# Recognition of a Nitrososphaera Output Domain Protein by a Nanobody

The target was a Nitrososphaera output domain-containing protein, possibly a single domain of it. All structures and binding outcomes described here came from computation, not experiment.

Target sequence: MVDAETLAEAILDSLKEIFGPPVFHSLMELIAEDYLGEMDARTAIIERPDLFERAFVGLLGEAGKKILADICEGLCAEFLLDENAADLKTGDLAECMAIIIPKS

Starting nanobody: EVQLQASGGGFVQPGGSLRLSCAASGYDLSNYGMGWFRQAPGKEREFVSAISAGSGGTTYYADSVKGRFTISRDNSKNTVYLQMNSLRAEDTATYYCAPWVEGLPPEILIKLGYWGQGTQVTVSS

The two are predicted to dock like this:
Amino acid sequence: MVDAETLAEAILDSLKEIFGPPVFHSLMELIAEDYLGEMDARTAIIERPDLFERAFVGLLGEAGKKILADICEGLCAEFLLDENAADLKTGDLAECMAIIIPKS
Amino acid sequence: EVQLQASGGGFVQPGGSLRLSCAASGYDLSNYGMGWFRQAPGKEREFVSAISAGSGGTTYYADSVKGRFTISRDNSKNTVYLQMNSLRAEDTATYYCAPWVEGLPPEILIKLGYWGQGTQVTVSS
């Protein structure tokens, strides 16, 4: 069974692979300090993915949208049996997680 | 953990050349890119050049240096180079190397800071 904690780890691992460890850690720290209040990035992805996405896209703009869409597509391919569910092509992280969790 | 050591700066006359080096540790250039940034006194840091990941990485240049500067790398030494030719007084700055991620705006990379000391380039008669 796939839960929000498992998806959050997969999302963070994907971001780390994209940015590389030093950029990833600095970026997550910047997002948490400047946009998430007292919540860290992992907790935000688990509990408030809408807030994390707003912060991420607010900082990175169109590049952030593309990164999240690519991550969501990869998560759907990994955790869903139906390739048509990968038609989710937005940076709407909360919707992506909601689709994956109920189906697994 | 990650250390990026820029070197090779110095004093040079206009029209001269310098070659900067950025040796990386804890940051694998075969999988990740590197960029050069510079900051002149009283100015904001600005993007100079970058090279993306892999053995045949794509190169990028700011308009102000295009045709004069060449970025390259040696993955066996985990090092990136910036060959600077036809130097001008306006190239005078401290030069920094930093991780570079394709698709990430340079202004965000500048905001994240540097991973080491810079090297001074002074172009003067």

Numbering runs sequentially along each chain and follows no antibody scheme.

The starting design lay against a largely helical, nonpolar surface. Framework Val2 and CDR1 Tyr27 met target Pro22, while CDR1 Tyr32 covered target Phe19, Gly20 and Pro21. CDR3 supplied the rest: Pro99 and Val101 lay by target Val23, and Leu104, Ile108, Lys111 and Leu112 spread across target Ser26, Leu30, Leu59 and Leu60.

Each mutant carried two nanobody substitutions and was compared with the running best, initially the starting design. Substitutions were carried forward only when a mutant became the running best.

## Mutant 1

Changing isoleucine 108 to tryptophan and lysine 111 to threonine was predicted to diminish binding. Ile108 had touched target Leu59 and Leu60, and Lys111 target Leu30. The mutant could not be placed reliably, so crowding by tryptophan and threonine's short reach were only possible causes.

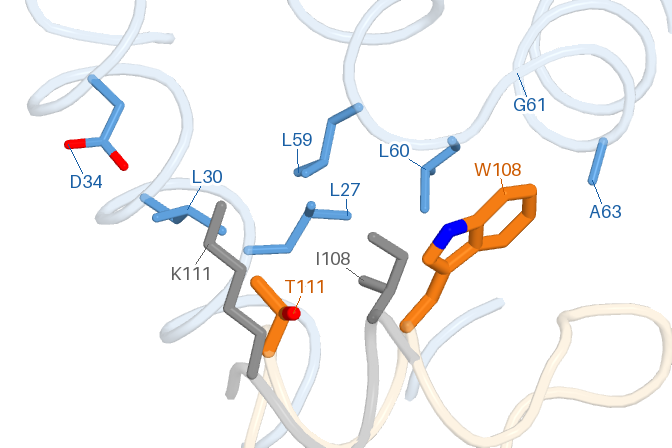
Trp108 and Thr111 are shown near target Leu30, Leu59 and Leu60, with old side chains gray, new ones orange and target residues blue. Throughout, dashed lines are the polar contacts of just the one model drawn; a bond that most other predictions lack is treated as absent in the text.

## Mutant 2

With proline 99 to phenylalanine and valine 101 to methionine, predicted affinity decreased sharply. Both original CDR3 residues had met target Val23, and Val101 also Phe19. No dependable pose emerged; removing proline may have loosened the loop.

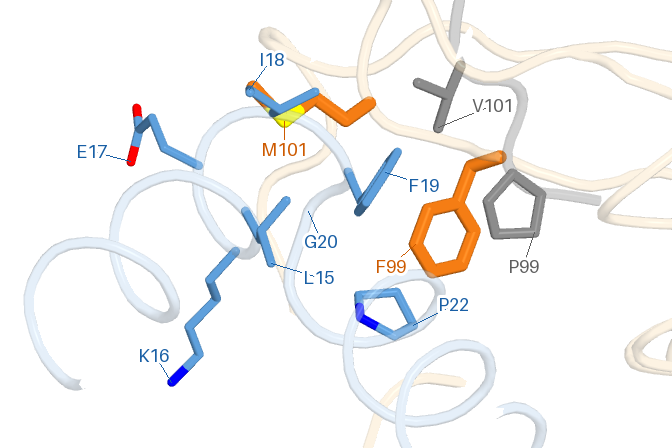
Phe99 and Met101, overlaid on the earlier pose, appear near target Ile18, Phe19 and Pro22.

## Mutant 3

Predicted binding was reduced by tyrosine 27 to leucine with leucine 104 to phenylalanine. The first removed a ring from beside target Pro22, and the second introduced one where leucine had met target Leu60. The pose was too uncertain to implicate either.

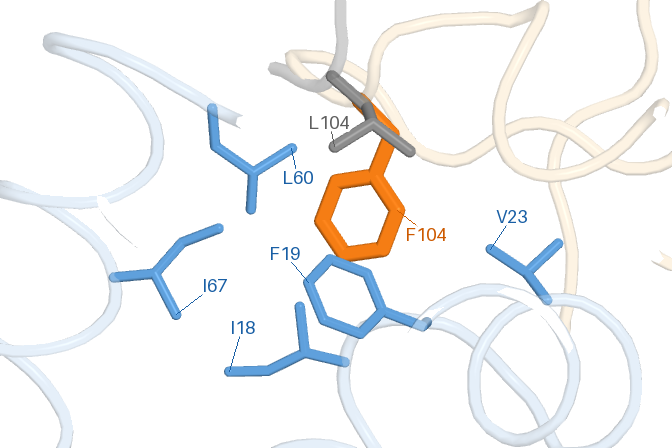
Phe104, overlaid on the earlier pose, appears near target Phe19, Val23 and Leu60.

## Mutant 4

Glycine 57 to threonine and leucine 112 to phenylalanine lowered predicted affinity. Gly57, in CDR2, had made no lasting contact, whereas Leu112 had rested against target Ser26 and Leu30. Without a trustworthy pose, the loss went unexplained.

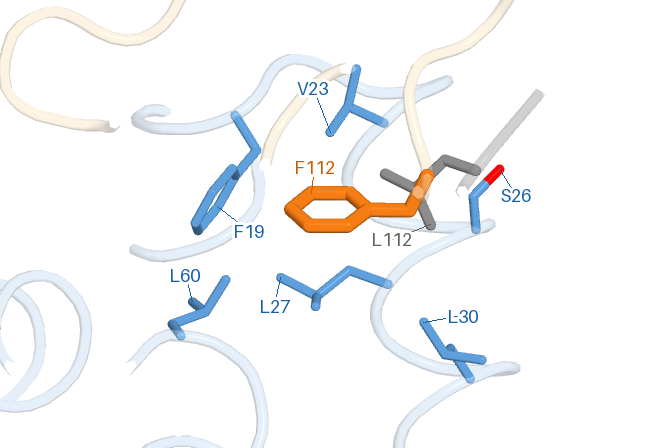
Phe112 is shown with target Ser26, Leu27 and Leu30.

## Mutant 5

Tyrosine 32 to glutamine, paired with isoleucine 108 to methionine, was predicted to diminish binding. The mutant's placement was unresolved, but flexible side chains may have poorly replaced the ring over target Phe19 to Pro21 and the branched contact with target Leu59 and Leu60.

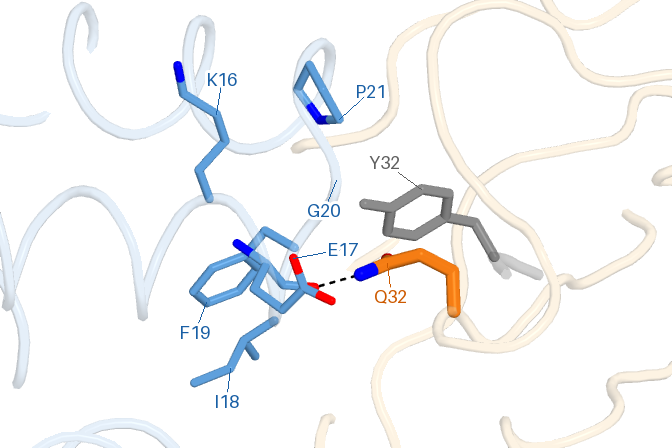
Gln32 is shown with target Phe19, Gly20 and Pro21.

## Mutant 6

Valine 101 to tryptophan and leucine 112 to histidine were predicted to boost binding, giving a new running best. Valine had reached target Phe19 and Val23; the broad indole reached Ile18, Phe19, Leu60 and Ile67, apparently filling a hydrophobic patch more completely. His112 kept the contact with target Leu30 and made a backbone hydrogen bond to Ser26.

The pose also shifted. Tyr32 gained a hydrogen bond to the backbone of target Glu17, Pro99 moved from target Val23 to Pro22, and Ile108 met target Leu30. Neither substitution could be credited alone.

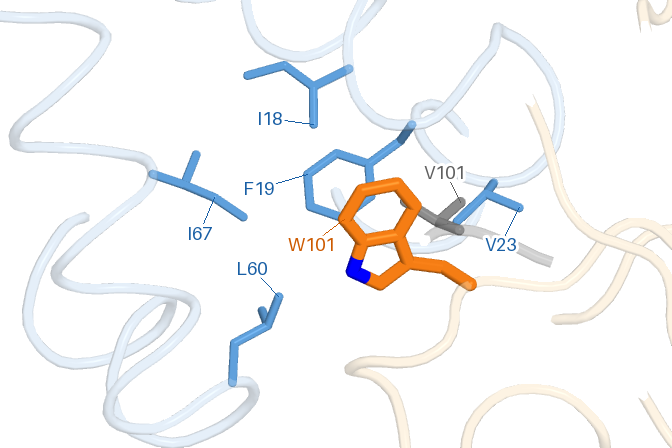
Trp101, replacing valine, is shown among target Ile18, Phe19, Leu60 and Ile67.

## Mutant 7

Tryptophan 101 to isoleucine with tyrosine 114 to methionine greatly reduced predicted binding. Two CDR3 aromatics were lost, one from the target's Ile18 and Phe19 patch and one from its Pro22. No reliable pose remained, perhaps because the aliphatic replacements covered less surface.

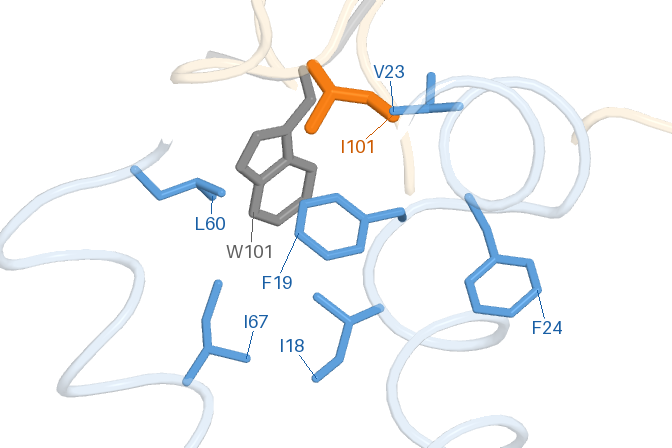
Ile101, overlaid on the earlier pose, appears near target Ile18, Phe19 and Ile67.

## Mutant 8

After tyrosine 32 to methionine and leucine 104 to phenylalanine, predicted affinity fell steeply. Methionine lacked both the ring that had covered target Phe19 and Gly20 and a hydroxyl to offer the Glu17 backbone. Phenylalanine may have been too bulky beside target Leu60, although the pose was uncertain.

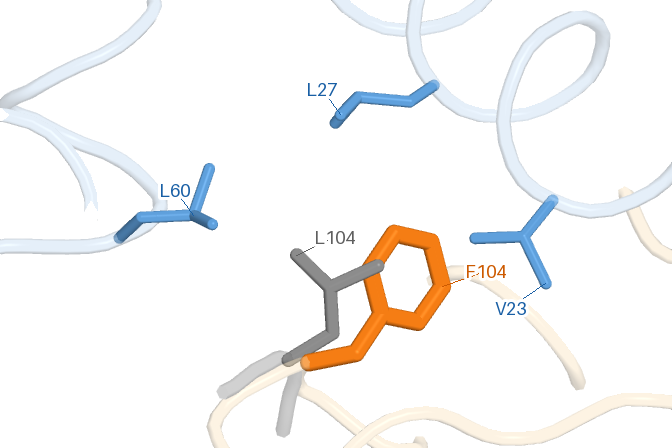
Phe104, overlaid on the earlier pose, appears with target Val23, Leu27 and Leu60.

## Mutant 9

Tryptophan 101 to valine and histidine 112 to phenylalanine reduced predicted binding. The pose shifted, with Val101 back at target Phe19 and Val23. Phe112 spread over target Val23, Ser26, Leu27, Leu30 and Leu60, but the hydrogen bonds to target Ser26 and Glu17 disappeared. Broader nonpolar contact at 112 seemingly failed to offset the losses.

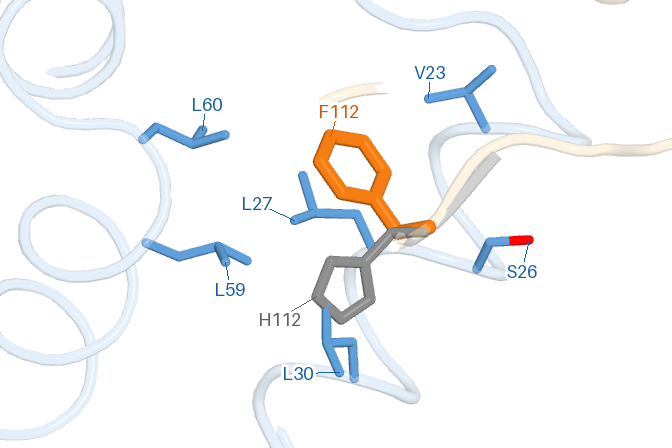
Phe112 is shown near target Ser26, Leu27 and Leu30, with the old binder overlaid on the new pose.

## Mutant 10

Predicted affinity increased with leucine 104 to valine and isoleucine 108 to valine, and this mutant became the running best. Position 104 traded target Leu60 for Phe19 and Leu27, while position 108 extended from target Leu30 to Ser26, Leu27 and Leu59 as well. His112 gained contact with target Glu29 and a hydrogen bond to Glu33. The smaller side chains plausibly let CDR3 settle closer to the helix.

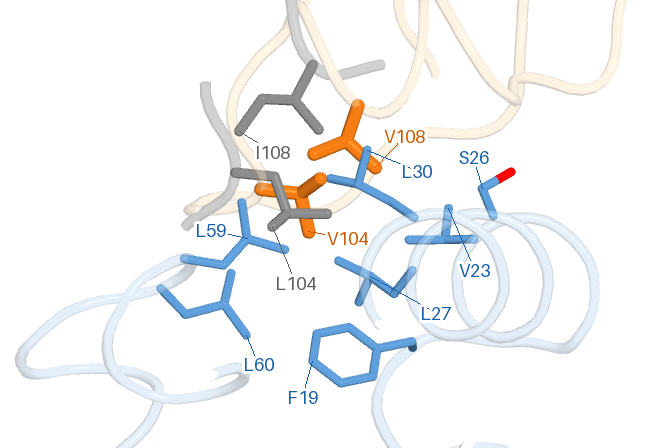
Val104 and Val108 are shown against target Phe19, Ser26, Leu27, Leu30 and Leu59.

## Mutant 11

Valine 104 to isoleucine and valine 108 to tyrosine were predicted to diminish binding greatly. Both enlarged side chains that had fitted around target Leu27. The mutant had no credible placement, consistent with limited room there.

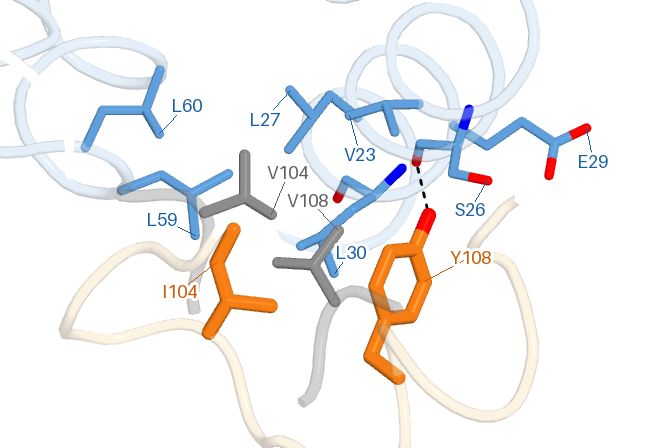
Ile104 and Tyr108 are shown near target Val23, Leu27 and Leu30.

## Mutant 12

Asparagine 31 to threonine and glycine 113 to tyrosine improved predicted binding, and both entered the running best. CDR1 position 31 made no persistent contact before or after. Gly113 had only grazed target Ser26, whereas tyrosine lay against Pro22, a favorable pairing of aromatic and proline rings that probably helped. Val104 meanwhile moved from target Leu27 to Val23.

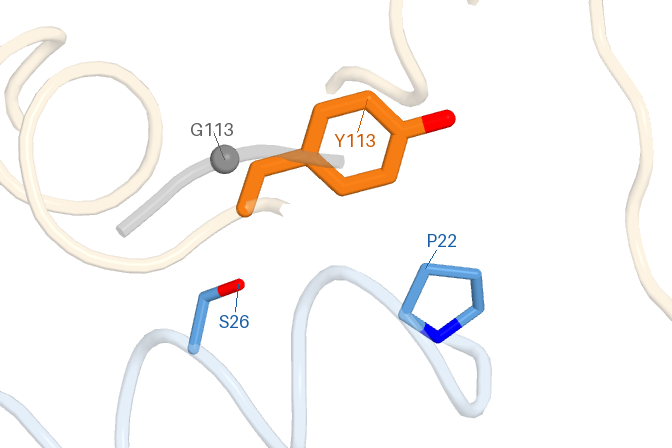
Tyr113, replacing glycine, is shown with target Pro22 and Ser26.

## Mutant 13

With tryptophan 101 to valine and valine 108 to isoleucine, predicted binding was much reduced. Position 101 lost target Ile18 and Ile67, along with a hydrogen bond that tryptophan had by then formed to the Ile18 backbone. Ile108 kept valine's partners, which pointed toward position 101 as the cause. Elsewhere, Val104, Leu109 and His112 lost target Leu60, Val23 and Glu29, respectively.

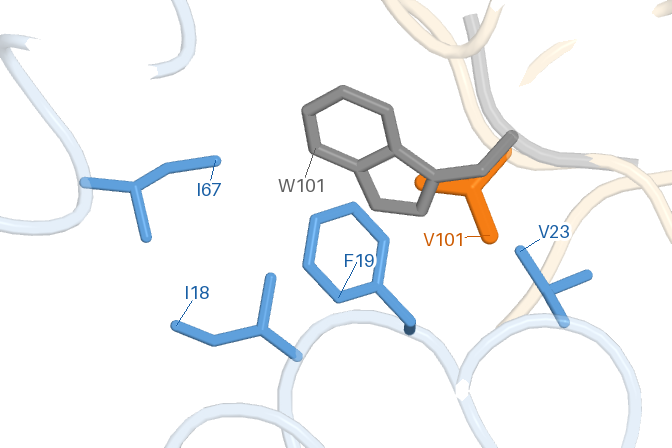
Val101, replacing tryptophan, is shown with target Ile18, Phe19, Val23 and Ile67.

## Mutant 14

A large decrease in predicted affinity followed glycine 103 to threonine and leucine 109 to valine. Gly103 had skimmed target Leu59 and Leu60, and Leu109 had touched target Val23. The pose became indeterminate; threonine may have strained the loop, or valine may have fallen short.

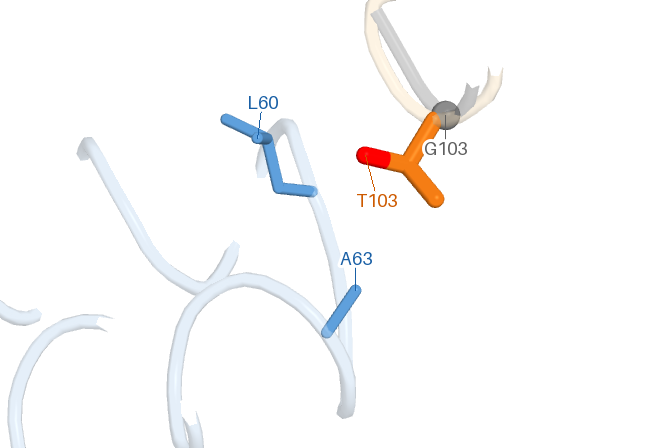
Thr103, replacing glycine, is shown near target Leu60 and Ala63.

## Mutant 15

Glutamate 107 to isoleucine and lysine 111 to arginine were predicted to boost binding, and the pair joined the running best. Ile107 touched target Leu30 less than glutamate had, and Arg111 kept the salt bridge that lysine had by then made with target Asp34. These contacts did not explain the gain, though removing a negative charge near acidic target residues may have helped.

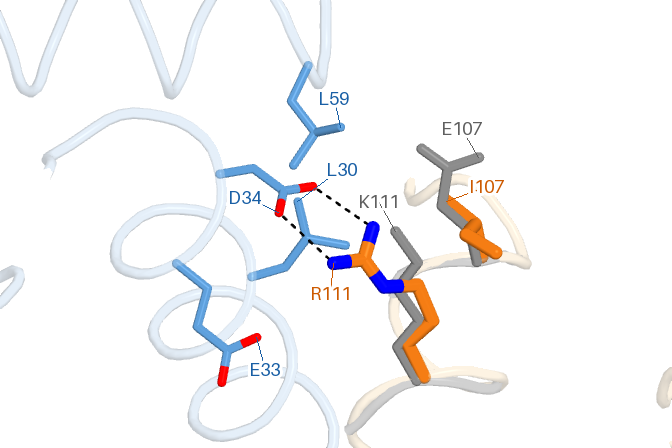
Ile107 and Arg111 are shown with target Leu30, Glu33 and Asp34.

## Mutant 16

Glycine 57 to proline with histidine 112 to tyrosine strongly reduced predicted binding. Gly57 had no stable target contact, while His112 had sat among target Ser26, Glu29, Leu30 and Glu33. With no firm pose, a misfitting tyrosine could not be distinguished from a distorted CDR2.

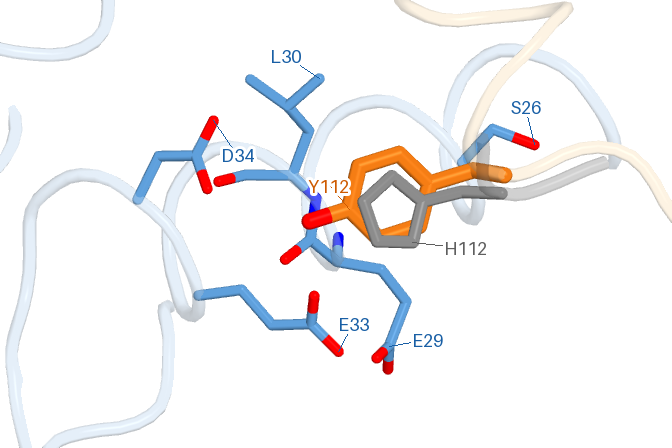
Tyr112, overlaid on the earlier pose, appears near target Ser26, Glu29, Leu30 and Glu33.

## What the target wants from a binder

Mutant 15 was the best design overall. Its predicted binding far exceeded that of the start, although the modelled interface was only moderately certain.

Final nanobody: EVQLQASGGGFVQPGGSLRLSCAASGYDLSTYGMGWFRQAPGKEREFVSAISAGSGGTTYYADSVKGRFTISRDNSKNTVYLQMNSLRAEDTATYYCAPWWEGVPPIVLIRHYYWGQGTQVTVSS

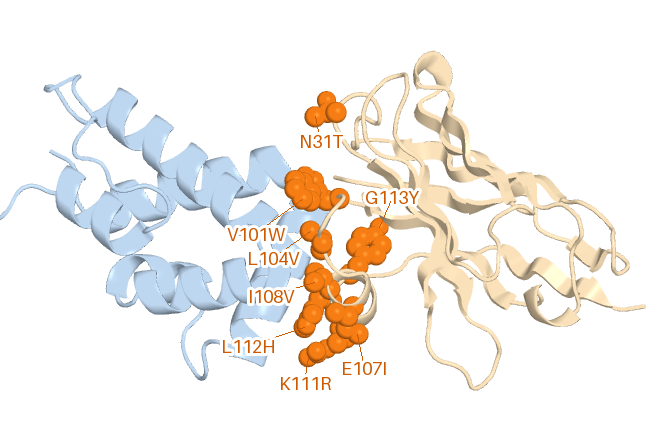
The final complex shows the target in pale blue, the nanobody in pale orange and side chains differing from the start as orange spheres.

The predictions favored an interface carried mainly by CDR3. Position 101 suited tryptophan, which covered target Ile18, Phe19 and Ile67 and hydrogen-bonded to the Ile18 backbone. Small branched valines suited 104 and 108, along target Phe19, Val23, Leu27, Leu30 and Leu60, with Leu109 also meeting Val23. Tyr27, Pro99 and Tyr113 set rings against target Pro22, and Tyr32 bonded to the target's Glu17 backbone. At the target's acidic edge, the preferred combination was histidine at 112 near Glu29 and Glu33, a positive side chain at 111 for Asp34, and an uncharged residue at 107.

The predictions disfavored mutants that gave up Trp101, replaced Tyr32 or Gly103, or placed aromatic bulk at 104 or 108, as well as those with phenylalanine or tyrosine at 112. Because substitutions came in pairs, these preferences remained inferences about individual positions.